User: The target is NrdI, a flavoprotein involved in class Ib ribonucleotide reductase assembly, from Lactobacillales: MNLLYISISGNVRSFAKRIQQLSESKHQENPSFPIIQGKEIHDNSSVVQETEPYVVVVPTYLEGGNGIDSGDQEILTESLGDYLDDQTDRTLCLGIIGSGNKNFAHQYCLTAKQYAKRFNLPFLADFELRGNAKEIETIYLMIADLWQETHKIN

The binder is a nanobody, starting as: EVQLVESGGGLVQPGGSLRLSCAASGFTSKYYTIAWFRQAPGKEREGVSGIRVDSGSTYYADSVKGRFTISSDNAKNTVYLQMNSLRPEDTAVYYCARFGLIPGESVFDFEPHYWGKGTLVTVSS

Where do they meet?

Expert: The site includes the target's loop and strand from Asn120 to Asp126, its helical Lys113, and a helix face running from Thr138 to Glu149. The binder uses mainly its CDR1 loop, around position 31, and its CDR3 loop, around 98 to 114, numbered sequentially rather than by an antibody scheme. All structures and binding effects here are predictions, not measurements, and may be mistaken. Mutated residues are always the binder's, and the residues they touch are the target's.

User: What happens with arginine in place of Gly26, arginine in place of Leu101 and threonine in place of Ile102?

Expert: Gly26 grazes Lys152. Leu101 makes a backbone hydrogen bond with Leu124 and rests on Thr138, Ile139 and Met142, while Ile102 touches Phe123 and Leu124. This step is predicted to impair binding greatly, leaving no reliable pose. Charged and polar groups probably suit this oily patch poorly.

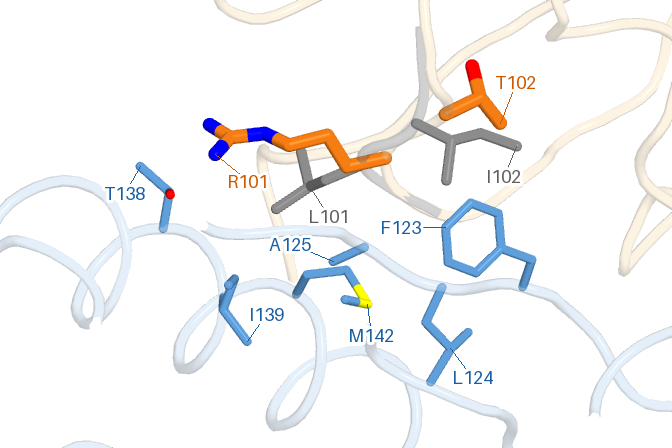
Arginine in place of Leu101 and threonine in place of Ile102, overlaid near target Phe123, Leu124 and Met142, with old side chains gray, new ones orange and target residues blue. Dashes in these pictures mark polar contacts in a single prediction; some don't hold up in repeat predictions, and the text doesn't count them.

User: And isoleucine in place of Tyr31, with aspartate in place of Phe110?

Expert: Tyr31 covers Thr138, Leu141 and Met142, and Phe110 lies against the target's Lys113, Ala116, Lys117 and Phe123. The pair is predicted to impair binding severely, and placement becomes uncertain. Losing both rings may remove too much nonpolar contact.

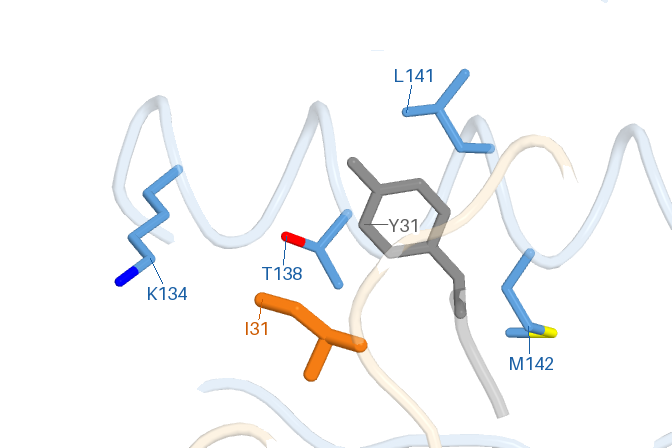
Isoleucine in place of Tyr31, by target Thr138, Leu141 and Met142.

User: What about phenylalanine in place of Tyr31 and tyrosine in place of Gly100?

Expert: Tyr31 lies on the helix, and Gly100 only brushes Leu124 and Met142. The change is predicted to impair binding sharply, with no dependable pose. Position 100 may lack room for a ring, though the lost hydroxyl at 31 could also matter.

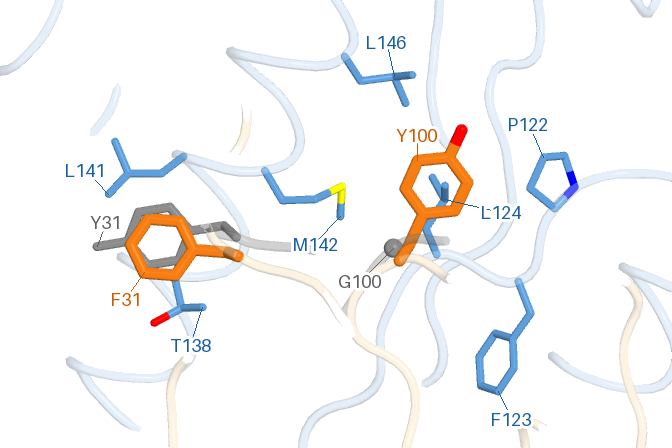
Phenylalanine in place of Tyr31 and tyrosine in place of Gly100, near target Leu124 and Met142.

User: Proline in place of Ile102, and arginine in place of Tyr114?

Expert: Ile102 contacts Phe123 and Leu124, and Tyr114 hydrogen-bonds to Glu149. Binding is predicted to stay about the same, so the starting design remains the best design so far. Pro102 keeps only Phe123, while Arg114 forms a salt bridge with Glu149, plausibly an even trade.

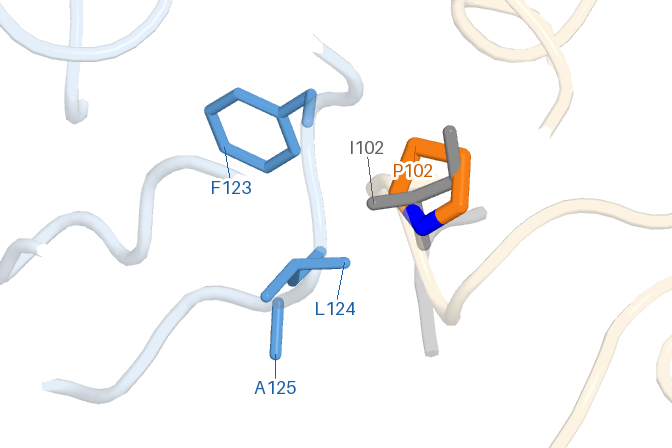
Proline in place of Ile102, beside target Phe123 and Leu124.

User: How about glutamine in place of Ser29, phenylalanine in place of Leu101 and serine in place of His113?

Expert: Ser29 hydrogen-bonds to Asp145, and Leu101 spans strand and helix. His113 bonds to the Leu94 backbone and touches Pro122, Leu124 and Leu146. Together, the mutations are predicted to impair binding heavily, and no convincing pose emerges. Phenylalanine may crowd its site, and serine may leave a hollow.

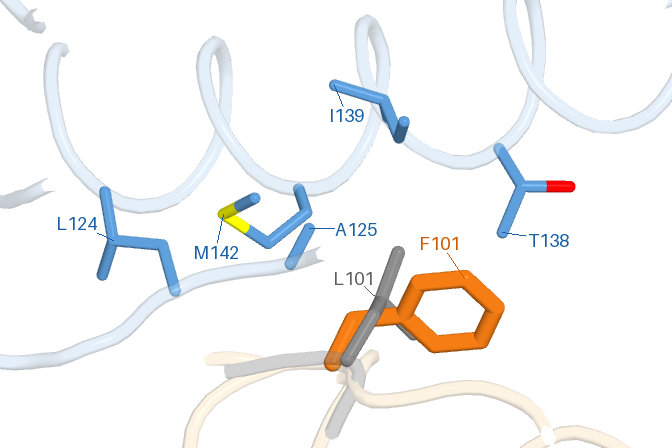
Phenylalanine in place of Leu101, near target Leu124, Ile139 and Met142.

User: Suppose we take proline in place of Ile102, tyrosine in place of Phe110 and leucine in place of His113?

Expert: Ile102 and Phe110 both touch Phe123, and His113 sits among Pro122, Leu124 and Leu146. This step is predicted to improve binding, and all three mutations carry forward. The pose shifts: Pro102 touches Phe123, Tyr110 meets the target's Lys113 and Phe123, and the binder's Leu113 loses the Leu94 bond but adds Met142. Leucine plausibly suits that hydrophobic pocket, although its effect isn't isolated.

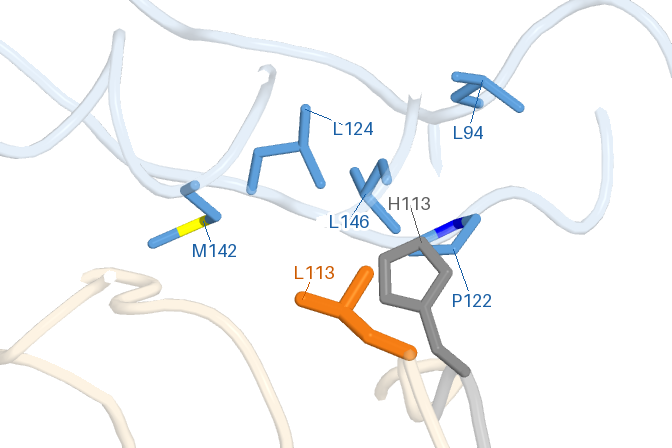
Leucine in place of His113, among target Pro122, Leu124, Met142 and Leu146.

User: From there, threonine in place of Tyr31 and valine in place of Pro103?

Expert: Tyr31 now touches Lys134 and Thr138, while Pro103 rests on the target's Tyr108, Lys113 and Phe123. These mutations are predicted to impair binding greatly, with no trustworthy pose. Proline's rigid ring may help shape CDR3.

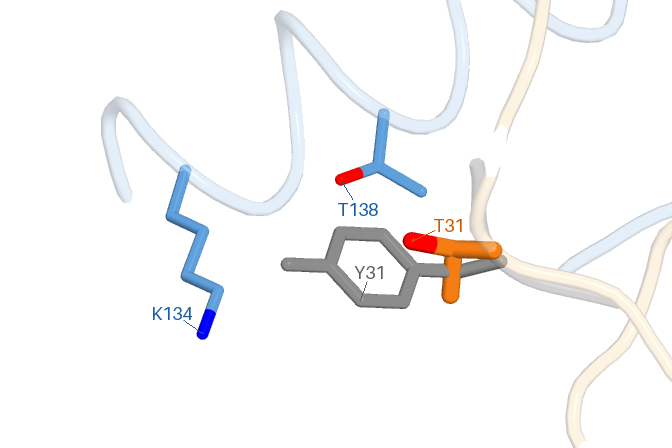
Threonine in place of Tyr31, near target Lys134 and Thr138.

User: And valine in place of Tyr31, with lysine in place of Glu111?

Expert: Tyr31 has those same neighbors, and Glu111 lies along Asn120, Leu121 and Pro122. The pair is predicted to improve binding and gives the best design so far. Val31 keeps Thr138, Lys111 keeps Leu121 and Pro122, and the binder's Tyr110 trades Lys113 for Ala116 and Lys117. Lysine may suit the nearby backbone carbonyls better than glutamate, but the contacts don't clearly explain the gain.

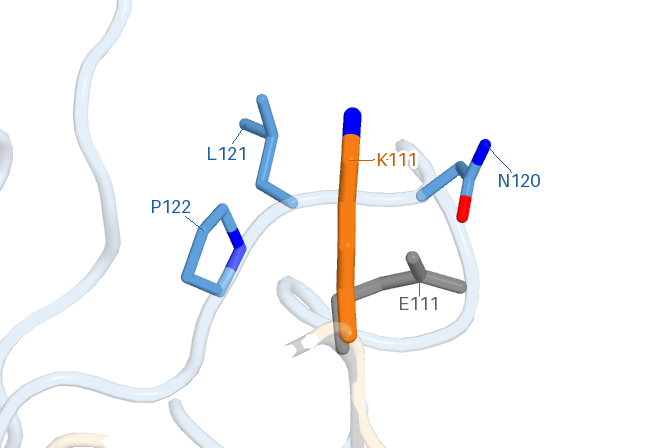
Lysine in place of Glu111, along target Asn120, Leu121 and Pro122.

User: What of tyrosine in place of Val31 and alanine in place of Gly100?

Expert: Val31 touches Thr138, and Gly100 skims Phe123, Leu124 and Met142. This step is predicted to impair binding, so neither is kept. The pose moves, taking Tyr31 to the target's Lys102 and Asp126, while Ala100 hardly touches the strand. The binder's Thr28 loses its hydrogen bonds to Asp145 and its Lys30 approaches the like-charged Lys102, which may contribute.

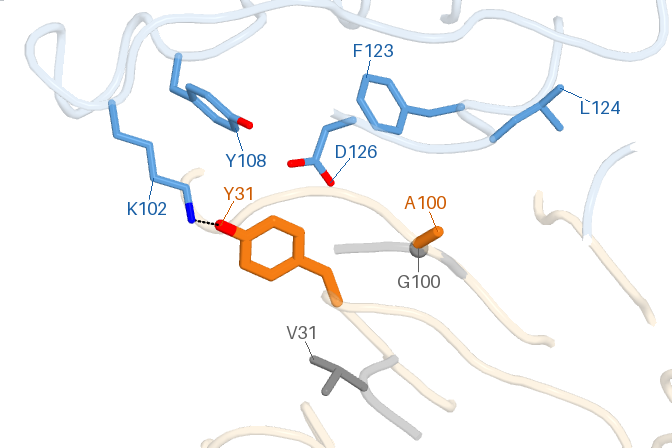
Tyrosine in place of Val31 and alanine in place of Gly100, overlaid near target Lys102, Leu124 and Asp126.

User: Glutamate in place of Gly100, tyrosine in place of Leu101 and tryptophan in place of Lys111?

Expert: Gly100 sits close to the strand, Leu101 holds Leu124 and Met142, and Lys111 lies on Leu121 and Pro122. The trio is predicted to impair binding badly, and the binder finds no clear placement. Added bulk and a charge against a nonpolar surface are likely causes.

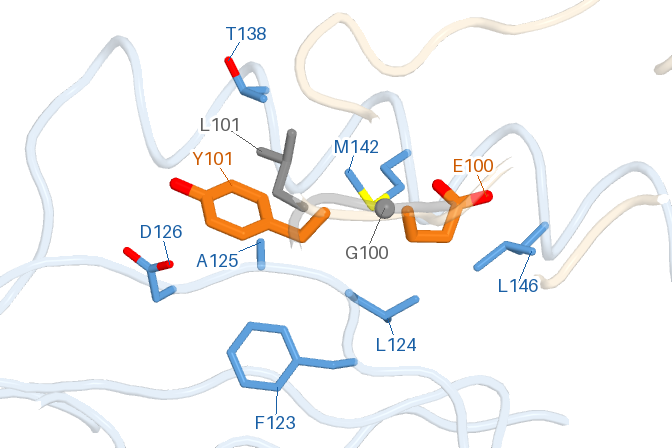
Tyrosine in place of Leu101 and glutamate in place of Gly100, overlaid near target Leu124 and Met142.

User: What about isoleucine in place of Ser29, glycine in place of Leu101 and asparagine in place of Pro103?

Expert: Ser29 touches Leu141 and Met142, and its backbone bonds to Asp145. Leu101 holds Leu124 and Met142, and Pro103 meets the target's Lys113 and Phe123. This set is predicted to impair binding strongly, leaving the pose unresolved. Glycine and asparagine probably loosen CDR3 and strip away nonpolar contact.

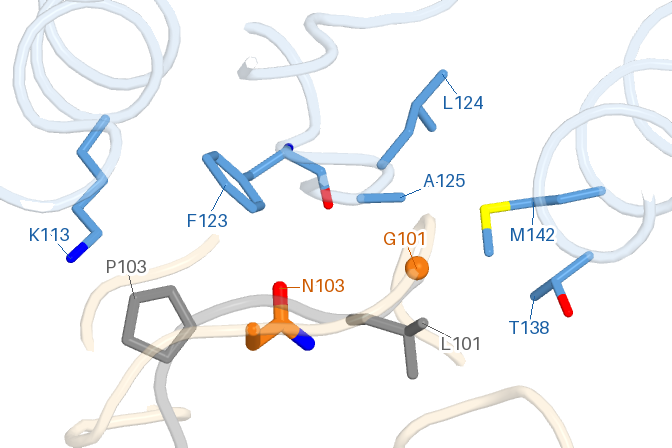
Glycine in place of Leu101 and asparagine in place of Pro103, overlaid near target Phe123, Leu124 and Met142.

User: And alanine in place of Gly100, with threonine in place of Ser106?

Expert: Gly100 makes only glancing contact, and Ser106 has no steady partner. The step is predicted to impair binding greatly. Ala100 settles on Leu124 and Met142, Thr106 stays free, and the binder's Leu101 loses Met142. Those changes hardly explain so large a drop.

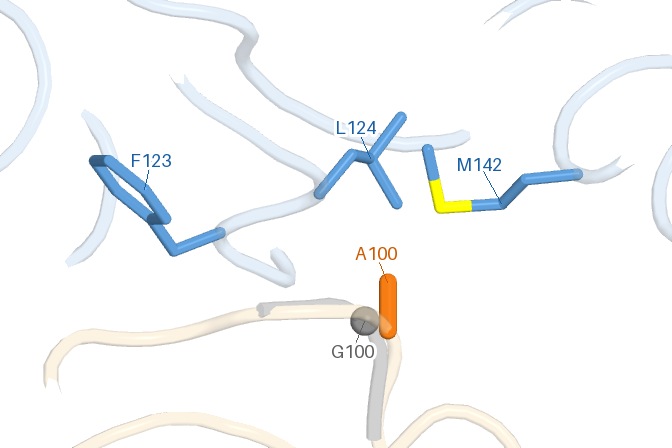
Alanine in place of Gly100, by target Phe123, Leu124 and Met142.

User: Serine in place of Thr28, alanine in place of Gly100 and glutamine in place of Lys111?

Expert: Thr28 hydrogen-bonds to Asp145, Gly100 grazes the strand, and Lys111 touches Leu121 and Pro122. The combination is predicted to impair binding severely. Yet Ser28 keeps its bonds, Ala100 meets Leu124 and Met142, and Gln111 adds a hydrogen bond to Asn120. The binder's Leu113 loses Met142, but the cause remains unclear.

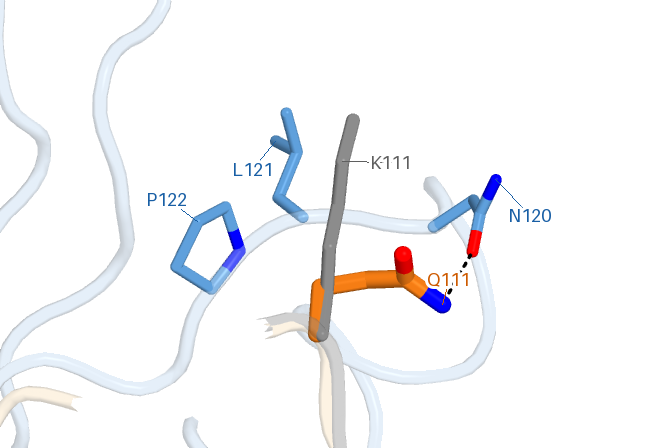
Glutamine in place of Lys111, along target Asn120, Leu121 and Pro122.

User: How about methionine in place of Pro102 and aspartate in place of Leu113?

Expert: Pro102 touches Phe123, and Leu113 nestles among Pro122, Leu124, Met142 and Leu146. These mutations are predicted to impair binding sharply. Met102 retains Phe123, but Asp113 keeps only Leu146. A short, charged side chain probably cannot satisfy this hydrophobic pocket.

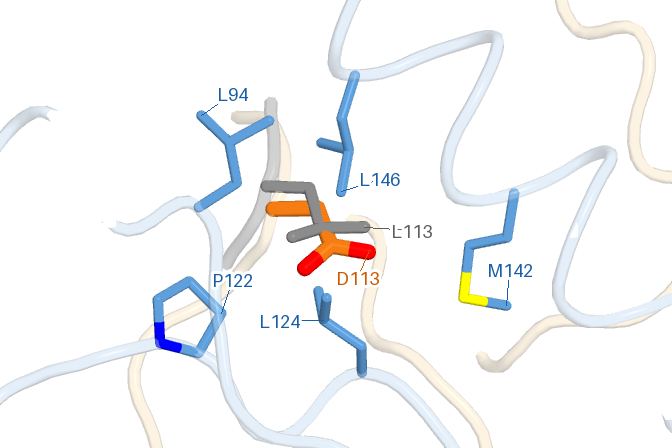
Aspartate in place of Leu113, near target Pro122, Leu124, Met142 and Leu146.

User: What about tyrosine in place of Val31, alanine in place of Gly100 and leucine in place of Gly104?

Expert: Val31 touches Thr138, Gly100 brushes the strand and Met142, and Gly104 has no lasting contact. This step is predicted to improve binding and becomes the best design so far. Tyr31 covers Thr138, Leu141 and Met142, and Ala100 rests on Leu124 and Met142. The binder's Arg98 gains a salt bridge to Glu149, though its Thr28 lets go of Asp145. Only Leu104 separates this from the earlier tyrosine and alanine pair. Since it has no steady target contact, it may act through loop shape.

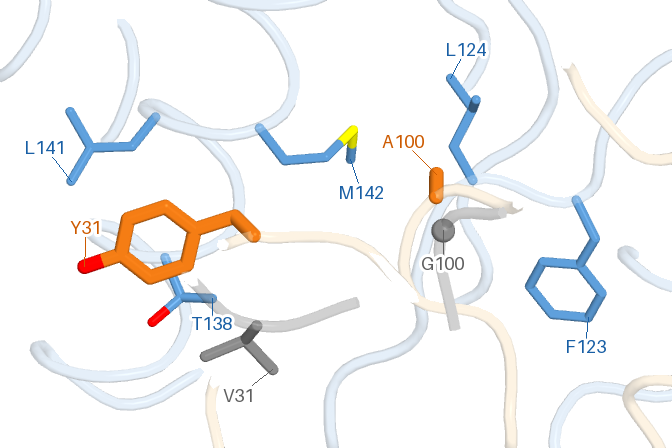
Tyrosine in place of Val31 and alanine in place of Gly100, against target Leu124, Thr138, Leu141 and Met142.

User: And proline in place of Asp54, leucine in place of Arg98 and tyrosine in place of Leu113?

Expert: Asp54, in CDR2, grazes Thr138. Arg98 pairs with Glu149, and Leu113 touches Pro122 and Leu146. The change is predicted to impair binding greatly, with no credible pose. Leucine cannot make the salt bridge, and tyrosine may overfill the pocket.

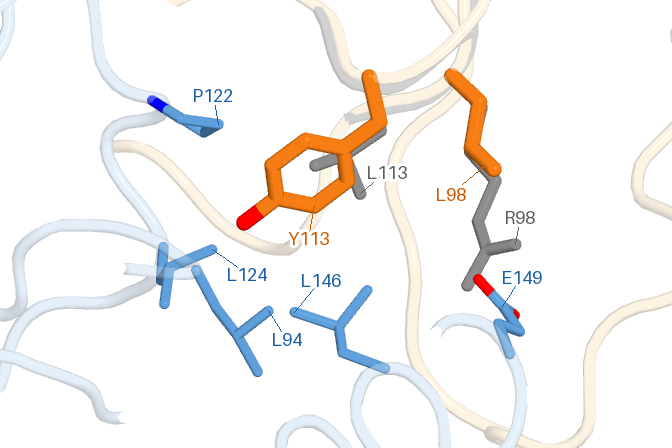
Tyrosine in place of Leu113 and leucine in place of Arg98, overlaid near target Pro122, Leu146 and Glu149.

User: Which design is best overall?

Expert: It carries Ala100, Pro102, Leu104, Tyr110, Lys111 and Leu113, with Tyr31 restored. It is predicted to improve binding greatly over the start, with a confidently modelled interface. Its sequence is: EVQLVESGGGLVQPGGSLRLSCAASGFTSKYYTIAWFRQAPGKEREGVSGIRVDSGSTYYADSVKGRFTISSDNAKNTVYLQMNSLRPEDTAVYYCARFALPPLESVFDYKPLYWGKGTLVTVSS

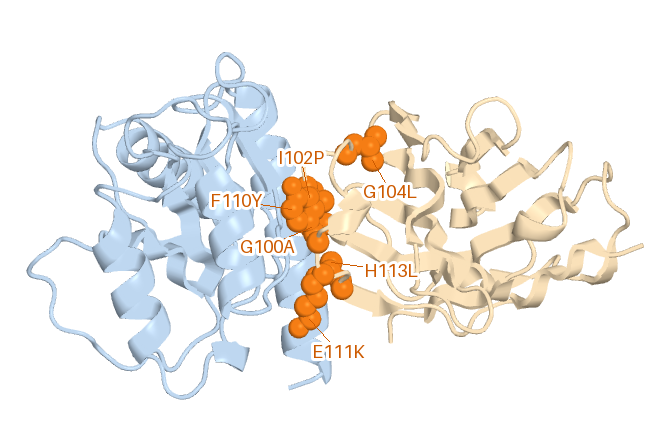
The final complex, with target pale blue, binder pale orange and side chains that differ from the start as orange spheres.

User: So what does this target want from a binder?

Expert: The predictions favor a nonpolar CDR3 against the target's strand and helix. That means Leu101 with its backbone bond to Leu124, prolines at 102 and 103 on Phe123, an aromatic ring at 110, and leucine at 113 against Pro122 and Leu146. Position 100 favors something tiny, with alanine part of a gain only alongside Tyr31 and Leu104. Tyrosine or valine can serve at 31, depending on context.

Around that core, they favor polar partners: the binder's Ser29 for Asp145, Arg98 and Tyr114 for Glu149, Asp109 for the target's Lys113, and Lys111 for the Asn120 backbone. Although these mutations never come singly, the predictions argue against replacing Leu101 or Pro103, adding bulk at 100, or putting an acid at 110 or 113.